# Minibinder interface with an MPN domain-containing protein

## The starting design and how it sat

The starting design was a 69-residue minibinder modelled against an MPN domain-containing protein from Pseudomonadota.

Target sequence: MNTNVLTEHALSVIYRHACRTYPRECCGFVLADAKVKEGTNIQDELHMADPRRYPRTAANGYTFSVTDTVFLNSSFKTCSPVSVIYHSHPDVGAYFSREDIDKALYAGEPMLPVDYLVVDVAAGNVRGAKLFAWRNGRFECTREFGPSSQDE

Starting binder sequence: MDRPFYLEQTTYEINGKRVLVLARRKKEDPSRVAGVFVFDLATGRVLFYARGDPNAYEEGLEVADRILR

In silico complex, binder last:
Amino acid sequence: MNTNVLTEHALSVIYRHACRTYPRECCGFVLADAKVKEGTNIQDELHMADPRRYPRTAANGYTFSVTDTVFLNSSFKTCSPVSVIYHSHPDVGAYFSREDIDKALYAGEPMLPVDYLVVDVAAGNVRGAKLFAWRNGRFECTREFGPSSQDE
Amino acid sequence: MDRPFYLEQTTYEINGKRVLVLARRKKEDPSRVAGVFVFDLATGRVLFYARGDPNAYEEGLEVADRILR
């Protein structure tokens, strides 16, 4: 029941994380019980280690840490699995980019049974968020949220 | 819900150092990987990361071997 996990409290935690991380992308999880687990974006560390192999920085990409990746996968064996993966888009709007799609799919099918929330942060302020879900062979925006953490 | 992908964890020793490989595999075709982390257990350093490349596992081990020489 992915839509019930994006409570007003969960969105407030997510939005604070996005603002705190601006101008870099934040990333994290919302569990089936609506608890938020803030993740660590290691994209800058990858880029600094090998900028030719990892040309994106945390300003325009995200990669979960090893610990977060293990947590995400292990969660599906528990009573409160990850239900939503979130990340922020600094200064570019809440859309599900080609890169976001490529990260979610392998050979045309979703790798994880989750929805994706993209938070729009512009000039350090949350402008809103959009929830994307796999429907009819593509990711579609299924919900929109305003900057006040309310479902509009 | 059916979960067609899983995360495999394997430890190797490369040039005397312990390395963890995390590989995301599809249950119905586990010979191919959807994504790979290669991680130095002693230092916490990520040595290699790739996704969407079926050859990433072997490439990751080769990269780790070069780094850890």

All structures and binding outcomes here were computed, and none was checked by experiment.

The binder met the target mainly through four strands. Its L7, L22, F37 and F39 lay along the target helix carrying V66, T69, V70 and N73, while its F5 and A34 rested against the target's Y106. On the fourth strand, F48, Y49 and R51 reached target residues that included R53, Y54 and E99.

Each step below was made on the best design so far, called the baseline, and compared with it.

## Around the target's Y106, R53 and E99

Step 1 was R32K, in a binder loop where arginine only grazed the target's Y106. The replacement was expected to strengthen the complex, and it entered the baseline. K32 settled against Y106, and the binder's L22 gained contact with the target's T69. Lysine's slimmer tip may have fitted beside the ring more easily than arginine's broad guanidinium group.

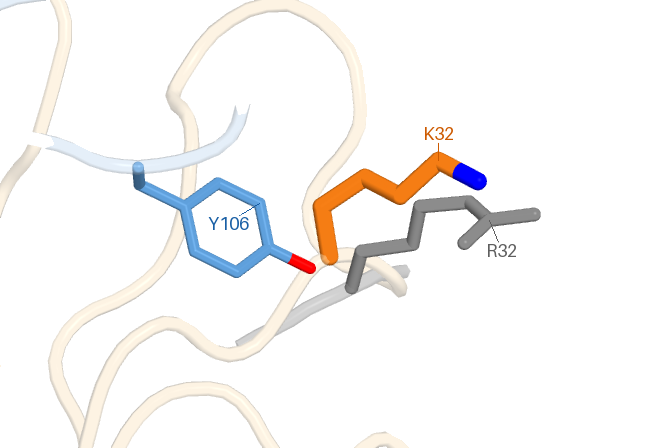
R32K beside the target's Y106, with the old side chain gray, the new one orange and the target residue blue. These views use one predicted model apiece and draw its polar contacts as dashes; the text follows the consensus of the predictions, so the two can differ.

Step 2, K32V, replaced the lysine now lying against the target's Y106. Predicted affinity fell sharply, and K32 stayed. Valine also touched Y106, so that contact alone did not explain the difference. A short, β-branched residue may have suited the loop poorly, or the positive charge may have mattered.

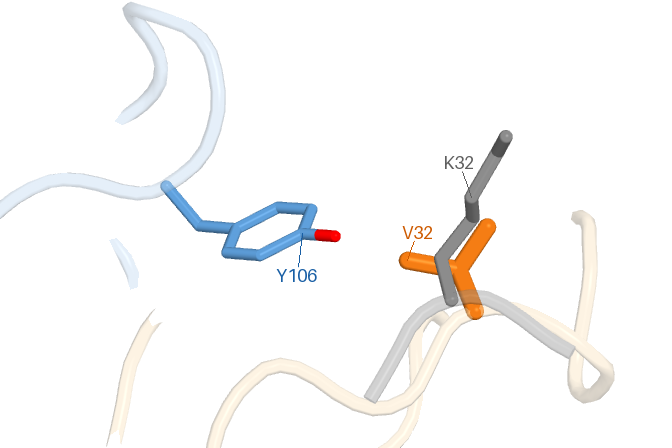
K32V and the target's Y106.

Step 3, E59Q, altered a glutamate on the binder's helix that formed a salt bridge with the target's R53. Modelled binding deteriorated greatly versus the baseline, so E59 was kept. Glutamine hardly reached R53. The binder's L7 gained contact with the target's V70, while its L22 lost the target's T69. Since glutamine is close to glutamate in size, the missing charge was the likeliest cause.

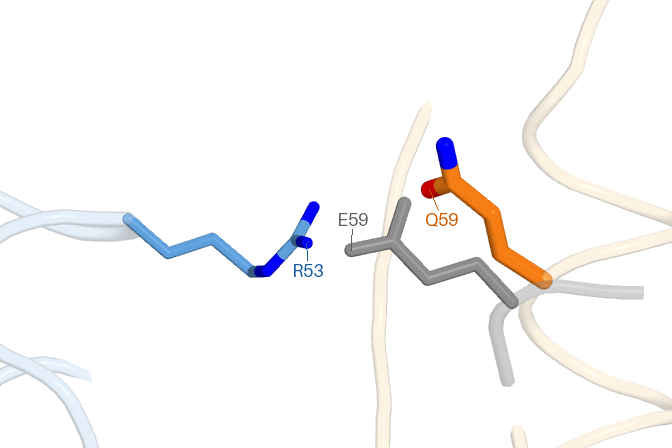
E59Q and the target's R53.

Step 4 was G52W, at a binder loop glycine in marginal contact with the target's Y106. It was expected to weaken the complex severely and was dropped. The variant could not be placed reliably on the target. The indole may have been too bulky, or the loop may have relied on glycine's backbone freedom.

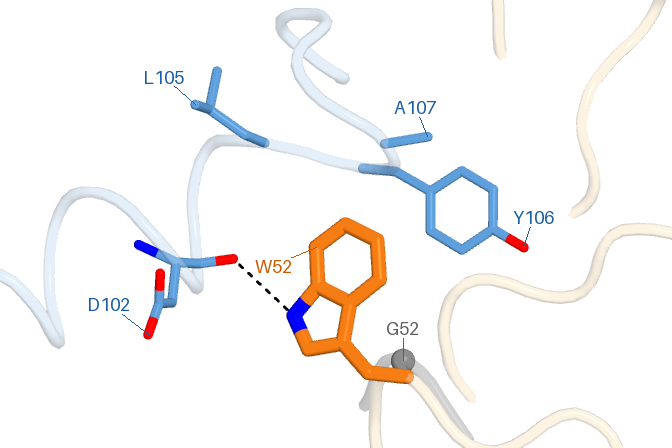
G52W among the target's D102, L105, Y106 and A107.

Step 5, R51K, replaced a fourth-strand arginine that formed a salt bridge with the target's E99, hydrogen-bonded to its D102 backbone and lay against its similarly charged K103. Predicted affinity dropped steeply, and R51 remained. No dependable binding geometry emerged. Positive charge alone was apparently insufficient, perhaps because lysine could not reproduce the backbone hydrogen bond.

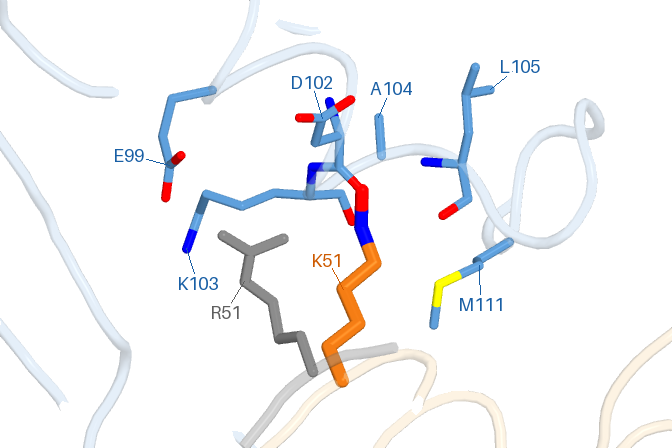
R51K with target residues including E99, D102 and K103.

## The target's L46 and V66 surfaces and the flanking loops

Step 6 combined two binder loop replacements, V33M+V46M. V33 had brushed the target's Y106, and V46 had nestled against its I42 and L46. Modelled binding fell far below the baseline, and neither was kept. The binder's placement became uncertain. A longer side chain may have crowded the I42 and L46 patch, but neither methionine was tested alone.

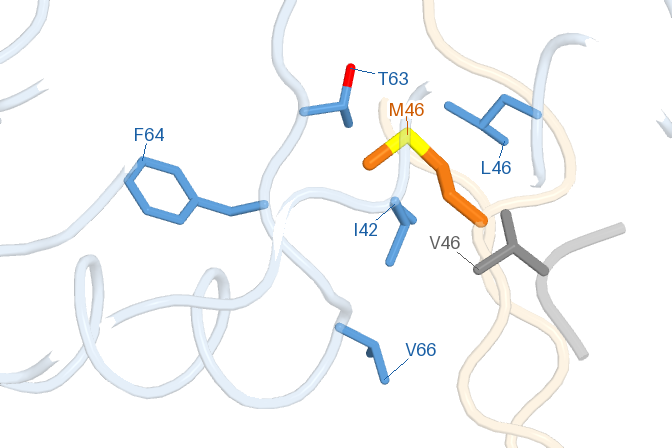
V46M with target residues including I42 and L46.

Step 7 was F39Q, on the third strand, where phenylalanine leaned on the target's V66. It was expected to strengthen the complex greatly and joined R32K in the baseline. Glutamine preserved the V66 contact, and the binder's L7 now reached the target's V70. Exchanging a rigid ring for a narrower, flexible side chain may have let the sheet settle better against the target helix.

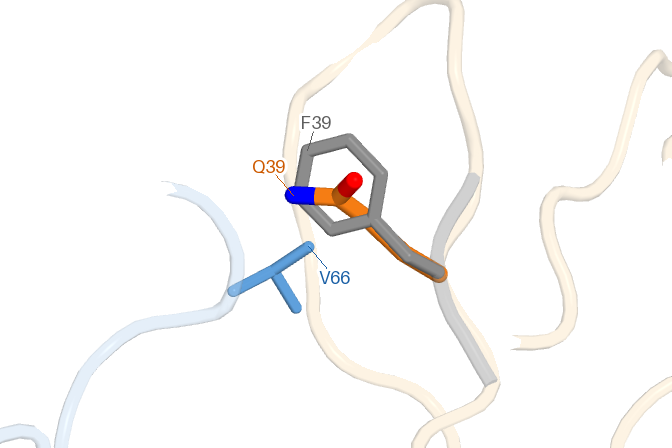
F39Q and the target's V66.

Step 8, F48D, replaced a fourth-strand ring that lay against the target's R53. Predicted affinity was much weaker, so F48 stayed. The prediction gave no trustworthy arrangement of the complex. Aspartate can pair with arginine, but this spot probably favored a broad aromatic face, and a new acid might also have repelled the binder's E59, which already engaged R53.

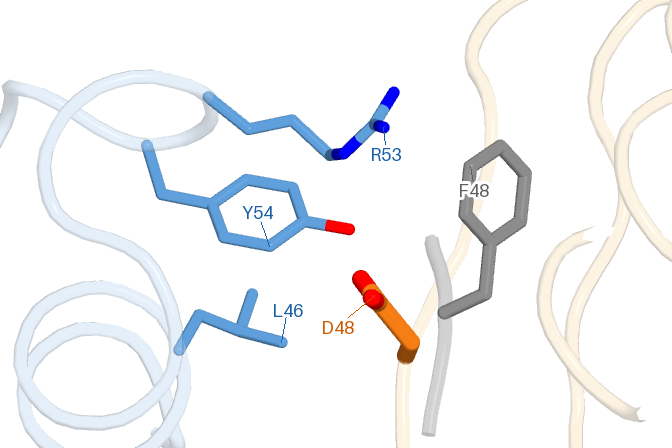
F48D laid onto the earlier design's pose, with the target's L46, R53 and Y54.

Step 9 was Y49R. This fourth-strand tyrosine contacted the target's L46, Y54 and T63 and made a backbone hydrogen bond to Y54. Computed binding deteriorated badly versus the baseline, and Y49 was retained. The variant had no well-defined position on the target. A flexible, charged side chain was presumably a poor substitute for a ring on this largely nonpolar patch.

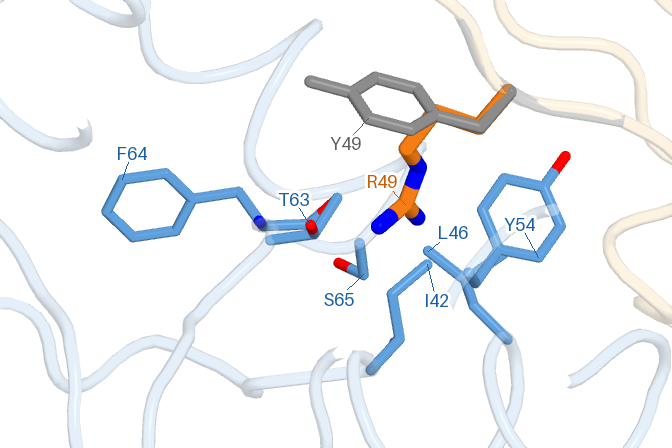
Y49R laid onto the earlier design's pose, with target residues including L46, Y54 and T63.

Step 10, G52V, returned to the loop glycine that skimmed the target's Y106. It was expected to weaken the complex and was not adopted. Valine made fuller contact with Y106, yet the design lost ground. Together with the tryptophan result, this suggested that hydrophobic bulk here cost more in crowding or loop strain than it earned in packing.

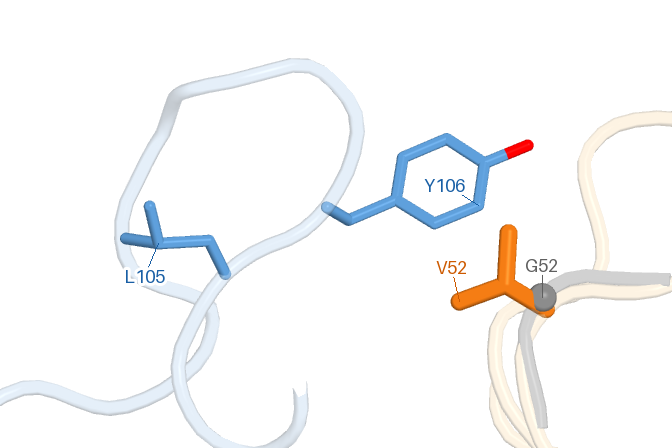
G52V beside the target's L105 and Y106.

Step 11 was F37I+F48H. On the third strand, F37 had spanned the target's I42, T63, V66 and T69, while F48 had covered its R53. Predicted affinity declined heavily, and both phenylalanines stayed. No reliable complex was obtained. Both new side chains offered less nonpolar surface, a plausible cause, although their effects could not be separated.

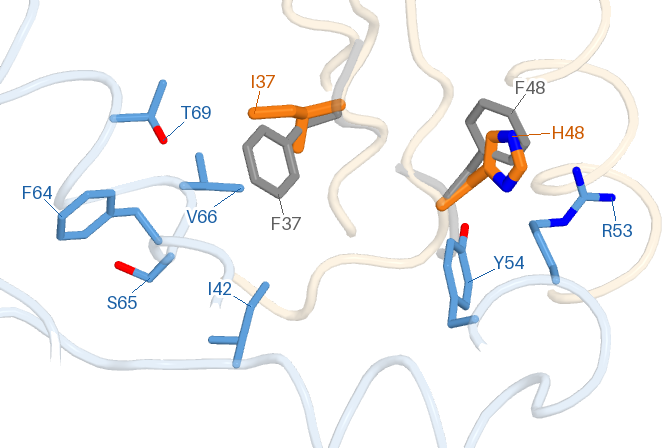
F37I+F48H laid onto the earlier design's pose, with target residues including I42, R53, V66 and T69.

## The target's V70, F76 and P113

Step 12, Q9F, changed a first-strand glutamine at the fringe of the target's V70. It was expected to leave the complex far weaker and was discarded. The bound geometry was too uncertain for contacts to explain why. A nearby hydrophobic target residue was evidently not enough to make an aromatic ring useful.

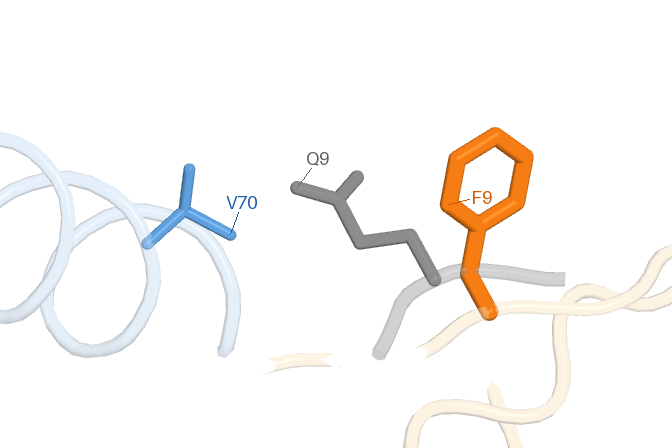
Q9F laid onto the earlier design's pose, with the target's V70.

Step 13 was R3L+G35Q. R3, in the binder's N-terminal loop, had rested on the target's F76, and G35, on the third strand, had no consistent target partner. Modelled binding improved over the baseline, and both were carried forward. L3 touched the target's P113 as well as F76, Q35 just reached its T69, and the binder's F37 lost contact with the target's I42. Leucine plausibly suited the nonpolar F76 and P113 surface, but neither replacement could be credited alone.

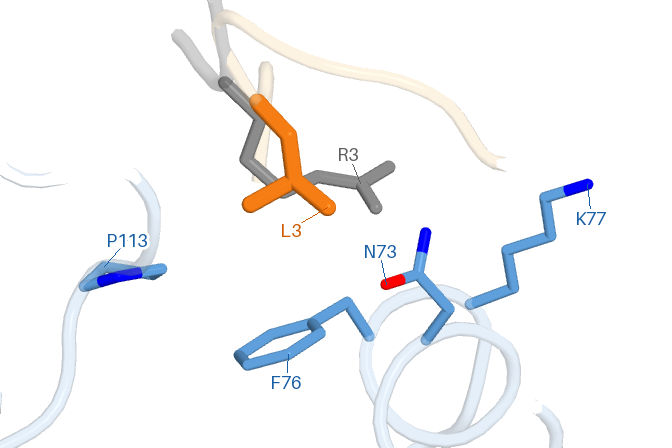
R3L with the target's N73, F76, K77 and P113.

Step 14, L3M, exchanged the leucine lying against the target's F76 and P113. Predicted affinity was essentially unchanged, and the baseline kept leucine. Methionine touched the same residues, suggesting that the site accepted nonpolar side chains of similar size without demanding one shape.

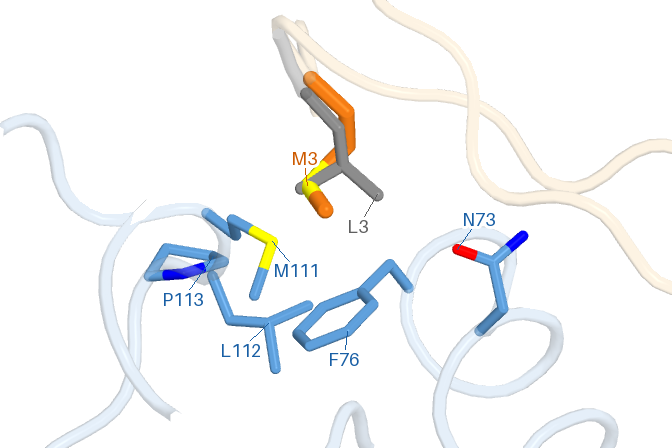
L3M with target residues including F76 and P113.

## The target helices carrying D102 and T69

Step 15 was R51H+G52N. R51 had engaged the target's E99, D102 backbone and K103, while G52 had made only glancing contact with its Y106. Computed binding held about steady versus the baseline, which was left as it was. H51 lost the E99 salt bridge but kept the D102 backbone hydrogen bond and lay against the target's D102, K103 and M111. N52 hydrogen-bonded to the target backbone at D102 and L105, and the binder's Y49 stopped packing against the target's Y54. The gains may have offset the losses. Asparagine also adopts glycine-like backbone angles more readily than valine or tryptophan, though it was not tested alone.

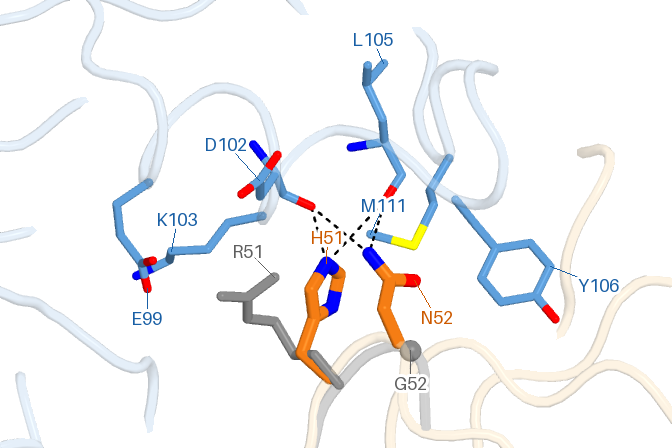
R51H+G52N with target residues including E99, D102, K103, L105 and M111.

Step 16, R51Q, changed only the arginine that contacted the target's E99, D102 and K103. It was expected to leave the complex about as stable as before, and R51 stayed. Glutamine hydrogen-bonded to the backbone of both D102 and K103 and still lay against K103. The salt bridge therefore seemed replaceable, perhaps offset by the added hydrogen bond and the removal of a positive charge beside K103. Lysine in step 5, on an earlier baseline, would have kept that repulsion while offering a different hydrogen-bonding geometry.

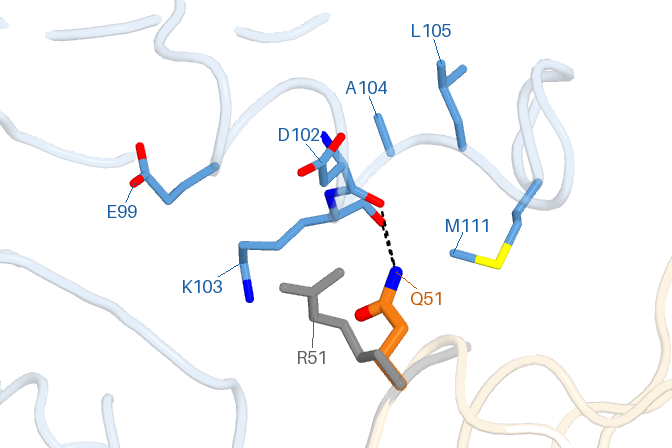
R51Q with target residues including E99, D102 and K103.

Step 17 was L7I+Q35N. On the first strand, L7 had stretched across the target's T69, V70 and N73, while Q35 had lightly touched T69. Predicted affinity weakened, and neither replacement was kept. I7 retained only N73, N35 had no lasting target contact, and the binder's L22 lost both T69 and V70. Isoleucine's branching near the backbone may have disturbed the packing shared by binder positions 7 and 22, although shortening position 35 could have contributed.

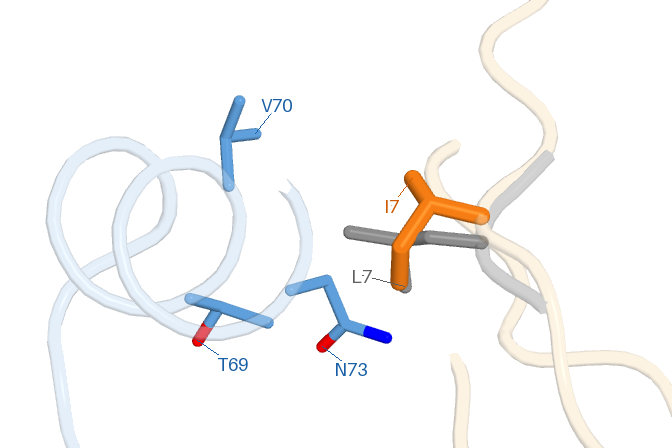
L7I with the target's T69, V70 and N73.

## The resulting design and the target's preferences

The best design was the baseline set in step 13, carrying R3L+R32K+G35Q+F39Q. It was predicted to bind far better than the start, and its interface was modelled with confidence.

Final binder sequence: MDLPFYLEQTTYEINGKRVLVLARRKKEDPSKVAQVFVQDLATGRVLFYARGDPNAYEEGLEVADRILR

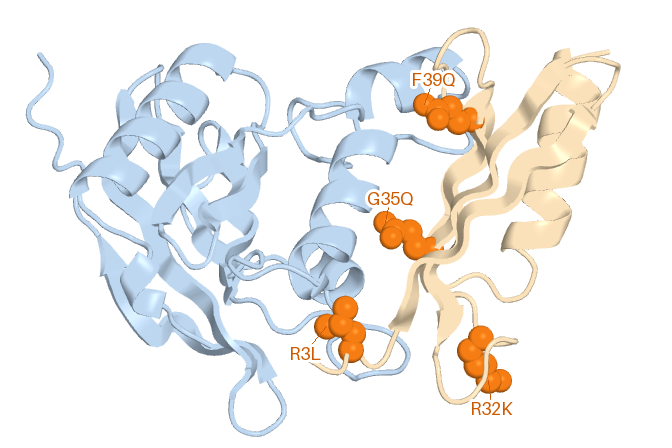
The whole final complex, with the target pale blue, the binder pale orange and the side chains that differ from the start as orange spheres.

The predictions favored nonpolar cover for the target helix from V66 to N73, supplied by the binder's L7, L22 and F37, with its R24 hydrogen-bonding to N73. At binder position 39, beside the target's V66, they strongly preferred glutamine to phenylalanine. Around the target's L46, R53 and Y54, they favored aromatic residues at binder positions 48 and 49, an acid at 59, and possibly a compact valine at 46.

Elsewhere on the binder, lysine did best at position 32 against the target's Y106, and leucine and methionine served about equally at position 3 against its F76 and P113. The side chains tolerated at binder position 51 shared a hydrogen bond to the target's D102 backbone, whether or not they were charged.

The predictions argued against valine at binder position 32, phenylalanine at 9, lysine at 51, hydrophobic bulk at 52, neutralizing E59, and exchanging the rings at 48 and 49 for the charged residues tried. V33M+V46M, F37I+F48H and L7I+Q35N were also disfavored, though the evidence applied only to each pair as a whole.